# Reading an antibody interface on a DUF3791 protein

The surface this antibody covers is largely helical and rich in acidic side chains, with hydrophobic residues lying between the charges. It belongs to a DUF3791 domain-containing protein from Prevotellaceae.

The target sequence: MDLTHNIIEYVNCCVGAFANRFKLTLAQSYAYLRRFKGIDFLIDCYAAEHTLSIEDVVEDIMLLCQKNGGRVGC

The starting Fv: VH: QITLKESGPTLVKPTQTLTLTCSFSGFSLSNIDMAVGWIRQPPGKALEWLALIDWNVSQNHTTSLKTRLTISKDTSKNQVVLTMTNMDPVDTATYYCARVSLGGGNFASSIQIWGQGTTVTVSS VL: ELVLTQPPSVSAAPGQKVTISCSGSSSRIAKLPISWYQQLPGTAPKLLIYDNNKRPSGIPDRFSGSKSGTSATLGITGLQTGDEADYYCGTLERVDYQVVFGGGTELTVL

The two are predicted to dock like this:
Amino acid sequence: MDLTHNIIEYVNCCVGAFANRFKLTLAQSYAYLRRFKGIDFLIDCYAAEHTLSIEDVVEDIMLLCQKNGGRVGC
Amino acid sequence: QITLKESGPTLVKPTQTLTLTCSFSGFSLSNIDMAVGWIRQPPGKALEWLALIDWNVSQNHTTSLKTRLTISKDTSKNQVVLTMTNMDPVDTATYYCARVSLGGGNFASSIQIWGQGTTVTVSS
Amino acid sequence: ELVLTQPPSVSAAPGQKVTISCSGSSSRIAKLPISWYQQLPGTAPKLLIYDNNKRPSGIPDRFSGSKSGTSATLGITGLQTGDEADYYCGTLERVDYQVVFGGGTELTVL
């Protein structure tokens, strides 16, 4: 299986779920997650994150981004 | 069958560097779901988490000992190496390596299989 | 900082039931699965309970786990002298990739 393809699809899914949860456009969600290290987190920690429910992943991303200066979910 | 075994010196002097090797079988770190962790336990005291390494080449680490610890792997040999600099008598402990599950499947986010441990004494 | 707190010791008679608590310092604990480890005297720890309440193969059902809010509980029924051990709760904080252990609880069967 193409692991890189699976990670890319996963990141896209998470960007969408984050947008839905916090009422952002896809572009806003992507820009925010890129800026505050959320995209990096999803790639680097794919092993742990991809087996969680989408709701749990969105919470993890929210907390990770907040540690890096993000305000979404505050 | 999954096994892990720690090896390295049992006695080091203060200020020396400790190098411990975890040799394992029955799984591979090329598998995305697998990780190896290091834990220590001073005599009569609680377990203390040290470090984690997984399929991704980025090191995952302990917070409080970050500047003293290095963790690396050789996936082809099924080995993980922990290096700890500037040893002190308070670092006397039994050191364990263990297989860690990171995901939500079987053994979700748990330490599945522990090695026997190796006791390291730091004495001047 | 995420901290798990356990009582230092508990005791009960053979055949009885005991519980060991694990209290989290943060509401984050409600979102993280709790595991339990048994360490018999002179041995390495062994996984006893994972994902709050699940038993790996080979662990008898007299060992049980539960979690409510920020607190987790290990239950042991039908106590045997072979259950004398140290018991640790633990969790993986996913955003830090670090495991946190409780301080451990010494079980004595009298």

None of these antibodies has been made or assayed, so every structure and binding effect is a prediction. Residues are numbered sequentially along each chain, without an antibody numbering scheme.

At the start, the heavy chain lies mainly over the target's D44 to T51 stretch, while the light chain forms salt bridges with target E49, E59, D60 and K67. Each mutant is built on the running best and compared with it.

## The heavy-chain loops

Heavy-chain I32, in CDR-H1, rests against target Y46 and A47, while heavy-chain Q59 and N106 make no lasting contact. What does heavy-chain I32Y+Q59K+N106G do?

Result: Predicted affinity is about the same, and the start remains the running best. The tyrosine also reaches target H50, and heavy-chain N56 moves its hydrogen bond from the backbone of target D44 to the side chain. An added contact need not make a better design.

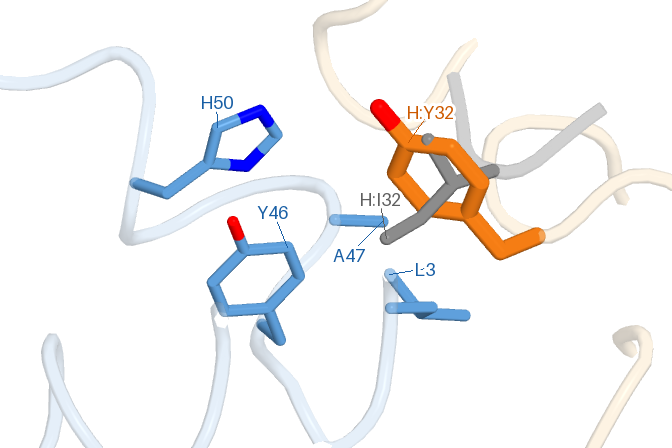
Heavy-chain I32Y beside target Y46, A47 and H50, with the old side chain gray, the new one orange and target residues blue. Throughout, dashed lines are the polar contacts of just the one model drawn; only those that persist from model to model count as bonds in the text.

Heavy-chain S109, in CDR-H3, has no steady partner on the target. How does S109E fare?

Result: It is predicted to impair binding greatly, and the antibody cannot be placed reliably. No lost serine contact explains this.

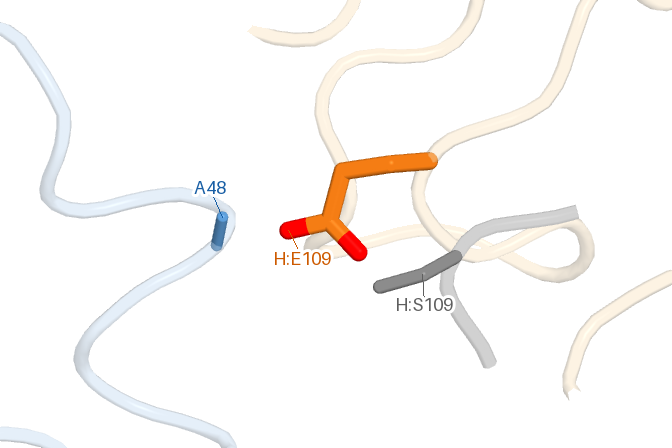
Heavy-chain S109E near target A48.

## The light chain at target D60

Light-chain R94, in CDR-L3, forms salt bridges with target E49 and D60 and leans on L52. What follows from R94L?

Result: Predicted affinity decreases sharply, with no dependable pose. Leucine is uncharged, so the likely cost is the loss of both salt bridges.

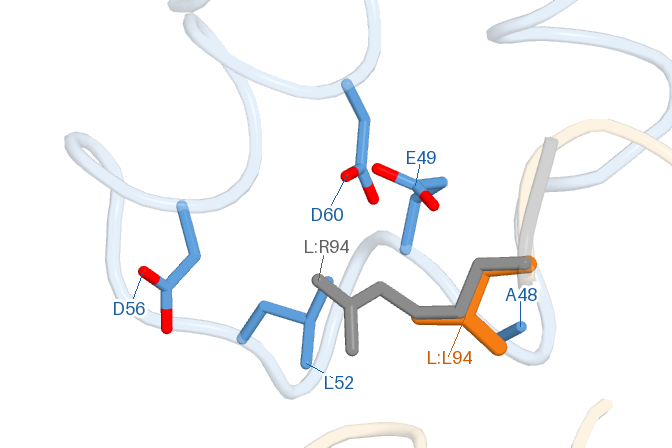
Light-chain R94L, laid onto the earlier pose, among target E49, L52 and D60.

Light-chain R28, in CDR-L1, also pairs with target D60 and touches L63. What about R28K?

Result: This mutant is expected to be a much weaker binder, and its pose is uncertain. Lysine keeps the charge, which suggests that arginine's reach or its forked hydrogen-bonding group matters.

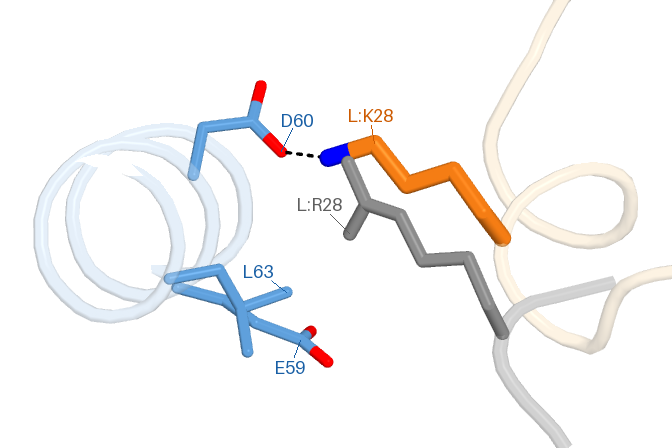
Light-chain R28K beside target E59, D60 and L63.

## CDR-H2 and its surroundings

Neither heavy-chain D54, in CDR-H2, nor heavy-chain S109 contacts the target steadily. What happens with D54S+S109E?

Result: Predicted affinity increases greatly, and this becomes the running best. Heavy-chain S54 hydrogen-bonds to target D44, while heavy-chain E109 only grazes target A48. Heavy-chain W55 leaves target L3 and takes over from heavy-chain N56 in bonding to the D44 backbone, and both now touch target I43.

Because S109E alone ranks far lower, D54S makes the difference between those two mutants. It plausibly replaces repulsion between two aspartates with a hydrogen bond. Both edits are carried forward.

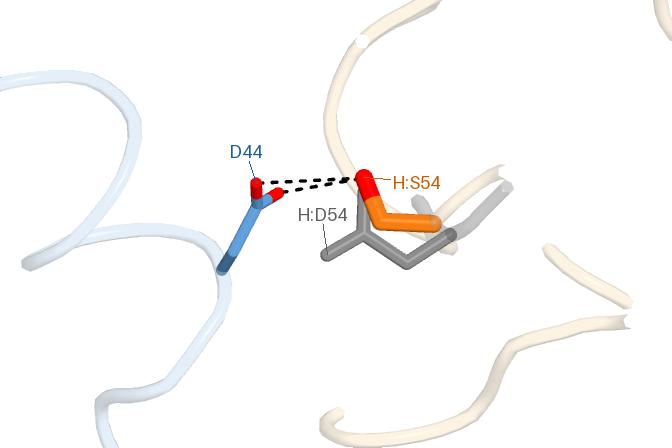
Heavy-chain D54S at target D44, with the old binder laid onto the new pose.

Heavy-chain Q59 still has no regular target contact. What does Q59K do by itself?

Result: It is inferior by the score. The lysine finds no partner, heavy-chain W55 loses its bond to the target backbone, and heavy-chain N56 leaves target I43. The effect seems indirect and may depend on context, since the earlier triple containing Q59K is neutral.

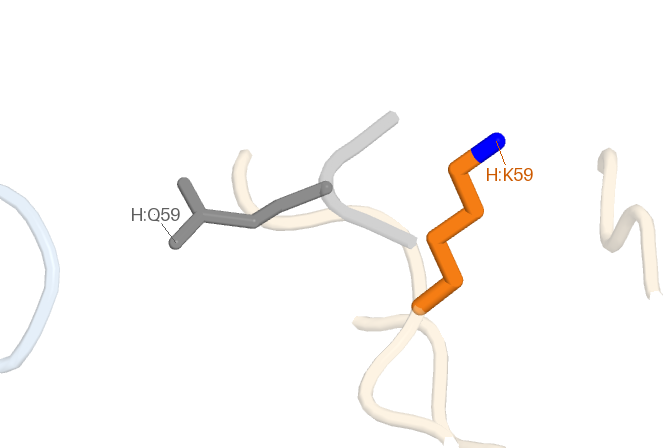
Heavy-chain Q59K, with the old binder laid onto the new pose and no target residue close enough to draw.

## CDR-L3 and the heavy chain along target F41 to E49

Light-chain R94 now lies against target F41, C45 and A48 while bridging E49 and D60. How does R94G compare?

Result: It is predicted to impair binding severely, and no trustworthy pose emerges. Removing the side chain presumably forfeits both packing and charge pairing.

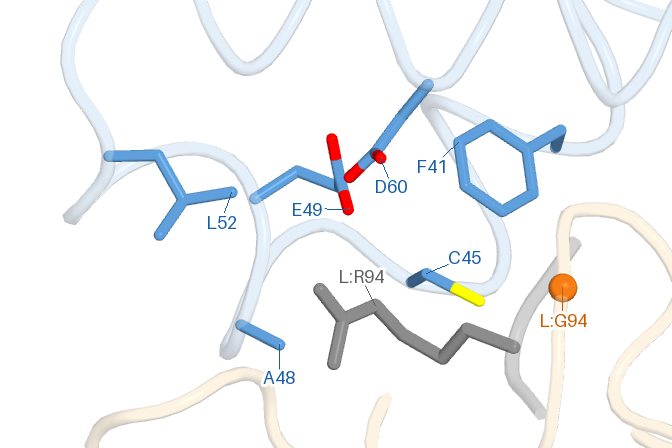
Light-chain R94G, laid onto the earlier pose, near target F41, E49 and D60.

Heavy-chain N56 touches target I43 and D44, and light-chain R94 holds its two acids. What comes of heavy-chain N56S + light-chain R94Q?

Result: The pair is far inferior by the score, with its placement unresolved. Glutamine cannot form salt bridges, a likely cause, although the two edits are not separated.

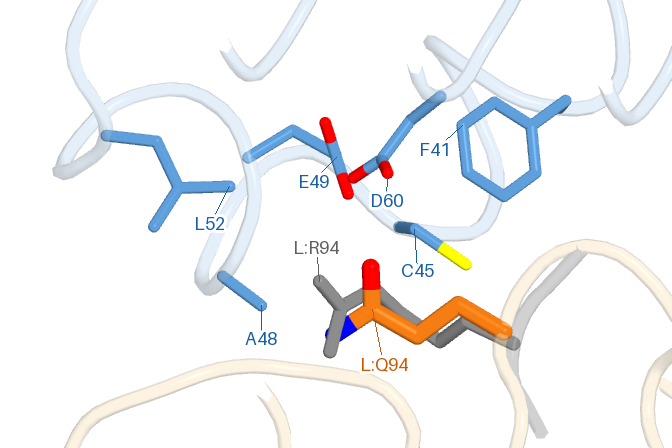
Light-chain R94Q among target F41, E49 and D60.

Heavy-chain W55 covers target I43 and D44 and bonds to the D44 backbone. Heavy-chain Q59 has no partner, and heavy-chain E109 brushes target A48. Where does W55L+Q59K+E109A rank?

Result: Predicted affinity decreases. None of the new residues holds a target contact, the pose shifts, and heavy-chain S54 loses its bond to target D44. The light chain gains contacts, apparently too little to compensate, and no single edit can be blamed.

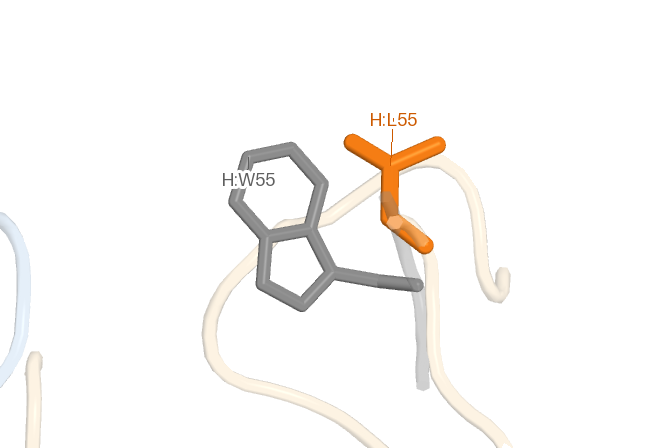
Heavy-chain W55L, with the old binder laid onto the new pose and no target residue within drawing range.

Heavy-chain G103 and G104, in CDR-H3, skim target A47 and A48. What is the effect of G103V+G104D?

Result: The mutant is expected to be a far weaker binder and has no reliable pose. The loop may need glycine's small size or flexibility, and aspartate adds negative charge near an acidic surface.

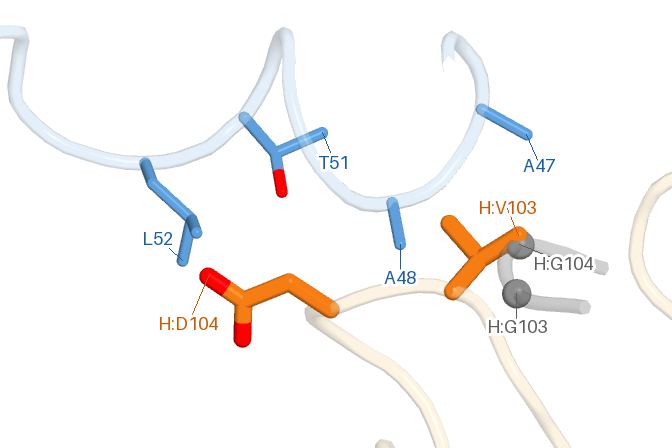
Heavy-chain G103V+G104D beside target A47, A48, T51 and L52.

Heavy-chain S54 and W55 both hydrogen-bond to target D44, and heavy-chain L102 sits against target D44 and C45. What does S54R+W55Y+L102F bring?

Result: It is predicted to impair binding. The arginine bonds to the backbone of target D44, but the tyrosine has no steady contact and the phenylalanine scarcely reaches target A48. Lost packing along target I43 to C45 may outweigh the contacts gained elsewhere.

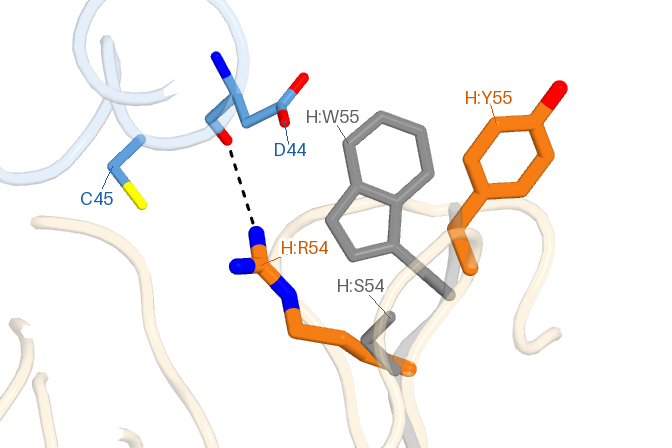
Heavy-chain S54R+W55Y near target D44 and C45, with the old binder laid onto the new pose.

Light-chain R94 spans target E49 and D60, with F41 alongside. How does the site respond to R94H?

Result: Predicted affinity decreases steeply, leaving the pose in doubt. Histidine is shorter and mostly neutral, so, like leucine, glycine and glutamine, it probably cannot bridge the acids.

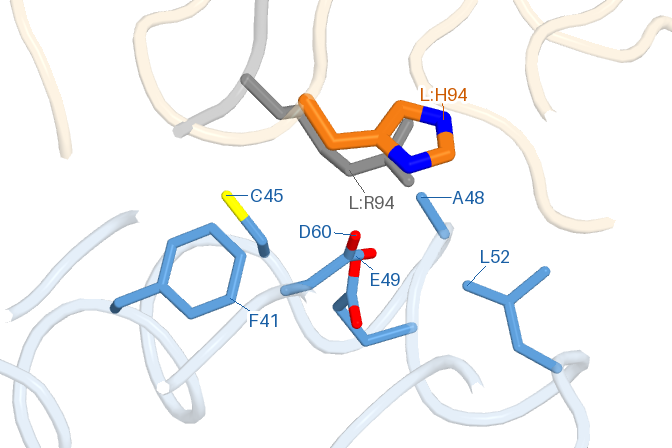
Light-chain R94H near target F41, E49 and D60.

## Around target F41 and L64

Light-chain V95 nestles among target F41, D60, L64 and K67. Heavy-chain I32 touches target L3 and Y46, and heavy-chain G104 skims target A47 and A48. What of heavy-chain I32M+G104W + light-chain V95F?

Result: It is far inferior by the score, and no convincing pose is found. Either large aromatic residue could crowd the interface, but the three effects cannot be untangled.

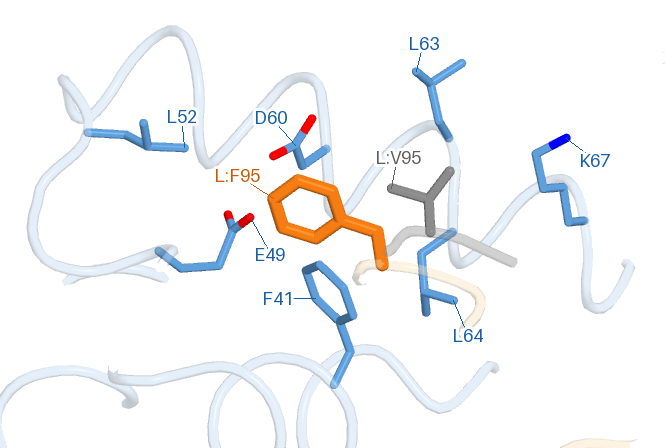
Light-chain V95F, laid onto the earlier pose, among target F41, D60, L64 and K67.

With light-chain V95 in that same niche, what does V95A do?

Result: It is expected to be a much weaker binder. Alanine touches target L63 and L64 but gives up F41, D60 and K67, and heavy-chain S54 and W55 lose their hydrogen bonds to target D44. Valine's fit probably helps seat the whole antibody.

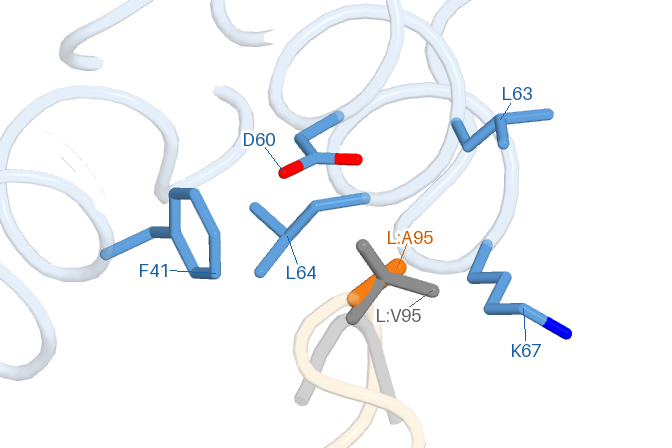
Light-chain V95A beside target F41, L63 and L64.

## The flank of CDR-L3

Light-chain Q98 makes no sustained contact with the target. What happens with Q98K?

Result: It is predicted to improve binding and joins the running best. The lysine makes no steady contact either, so the contacts do not explain the gain. Long-range attraction to the acidic target is one possibility, though heavy-chain Q59K shows that added positive charge is no general recipe.

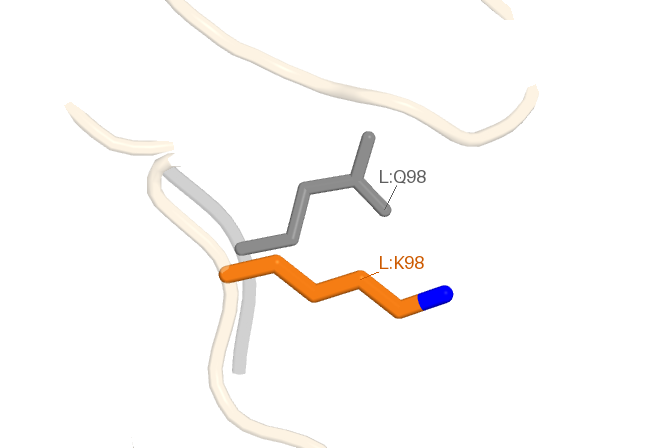
Light-chain Q98K, with no target residue near enough to draw.

## CDR-H1 and CDR-H2 at target I43 and D44

Heavy-chain I32 touches target L3 and Y46. Heavy-chain W55 and N56 both meet target I43, and the tryptophan bonds to the backbone of target D44. How does I32N+W55Y+N56L fare?

Result: It is superior by the score and becomes the running best. The asparagine hydrogen-bonds to the backbone of target I43, and the tyrosine touches target M1. The leucine lies across target M1, D40, I43 and D44, with its own backbone bonding to D44. Unedited heavy-chain D33 gains hydrogen bonds to the backbones of target D44 and A47.

A closer fit of both loops may explain the gain, but the credit belongs to the group. W55Y also appears in a mutant that ranks lower.

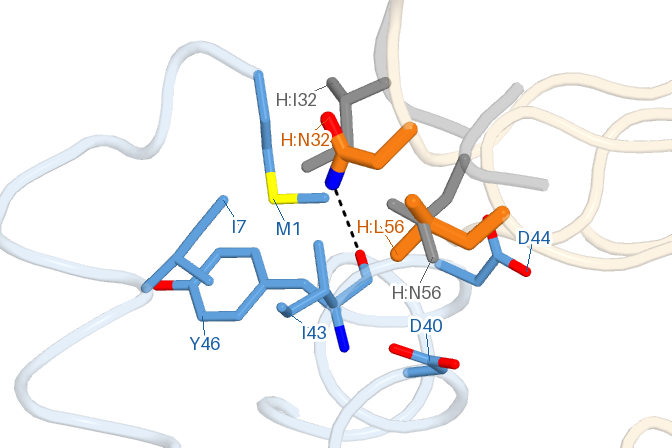
Heavy-chain I32N+N56L near target M1, D40, I43 and D44, with the old binder laid onto the new pose.

## The whole interface

The best design overall carries heavy-chain I32N+D54S+W55Y+N56L+S109E and light-chain Q98K. It is expected to be a much stronger binder than the start, and its interface is modelled with confidence.

Its sequence: VH: QITLKESGPTLVKPTQTLTLTCSFSGFSLSNNDMAVGWIRQPPGKALEWLALISYLVSQNHTTSLKTRLTISKDTSKNQVVLTMTNMDPVDTATYYCARVSLGGGNFAESIQIWGQGTTVTVSS VL: ELVLTQPPSVSAAPGQKVTISCSGSSSRIAKLPISWYQQLPGTAPKLLIYDNNKRPSGIPDRFSGSKSGTSATLGITGLQTGDEADYYCGTLERVDYKVVFGGGTELTVL

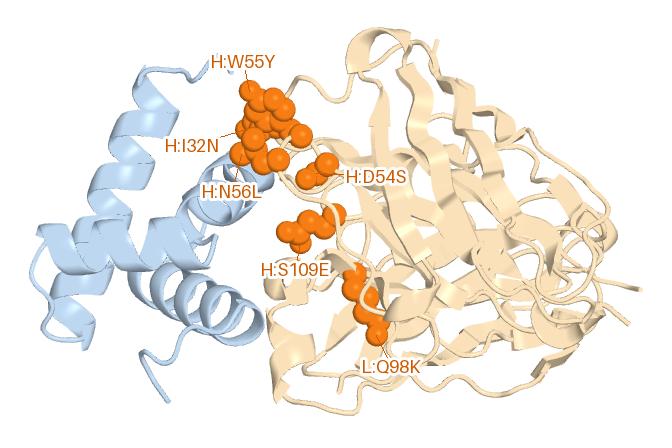
The final complex, with the target pale blue, the binder pale orange and side chains that differ from the start as orange spheres.

On the light chain, the predictions favor arginine at 94, between target E49 and D60, and arginine at 28, also paired with D60. They favor valine's medium hydrophobic bulk at 95, against target F41 and L64. Light-chain K31, D96 and Y97 add contacts to target D56, K67 and D44 respectively, though no mutant tests them. Lysine is preferred to glutamine at light-chain 98.

On the heavy chain, the predictions favor surrounding target I43 and D44, with a small neutral hydrogen-bond donor at 54 and, as a set, asparagine at 32, tyrosine at 55 and leucine at 56.

They disfavor replacing either of those light-chain arginines, shrinking light-chain V95, keeping an acid at heavy-chain 54 or adding lysine at heavy-chain 59. Bulk at heavy-chain G103 and G104 also looks risky, although it appears only in combined edits.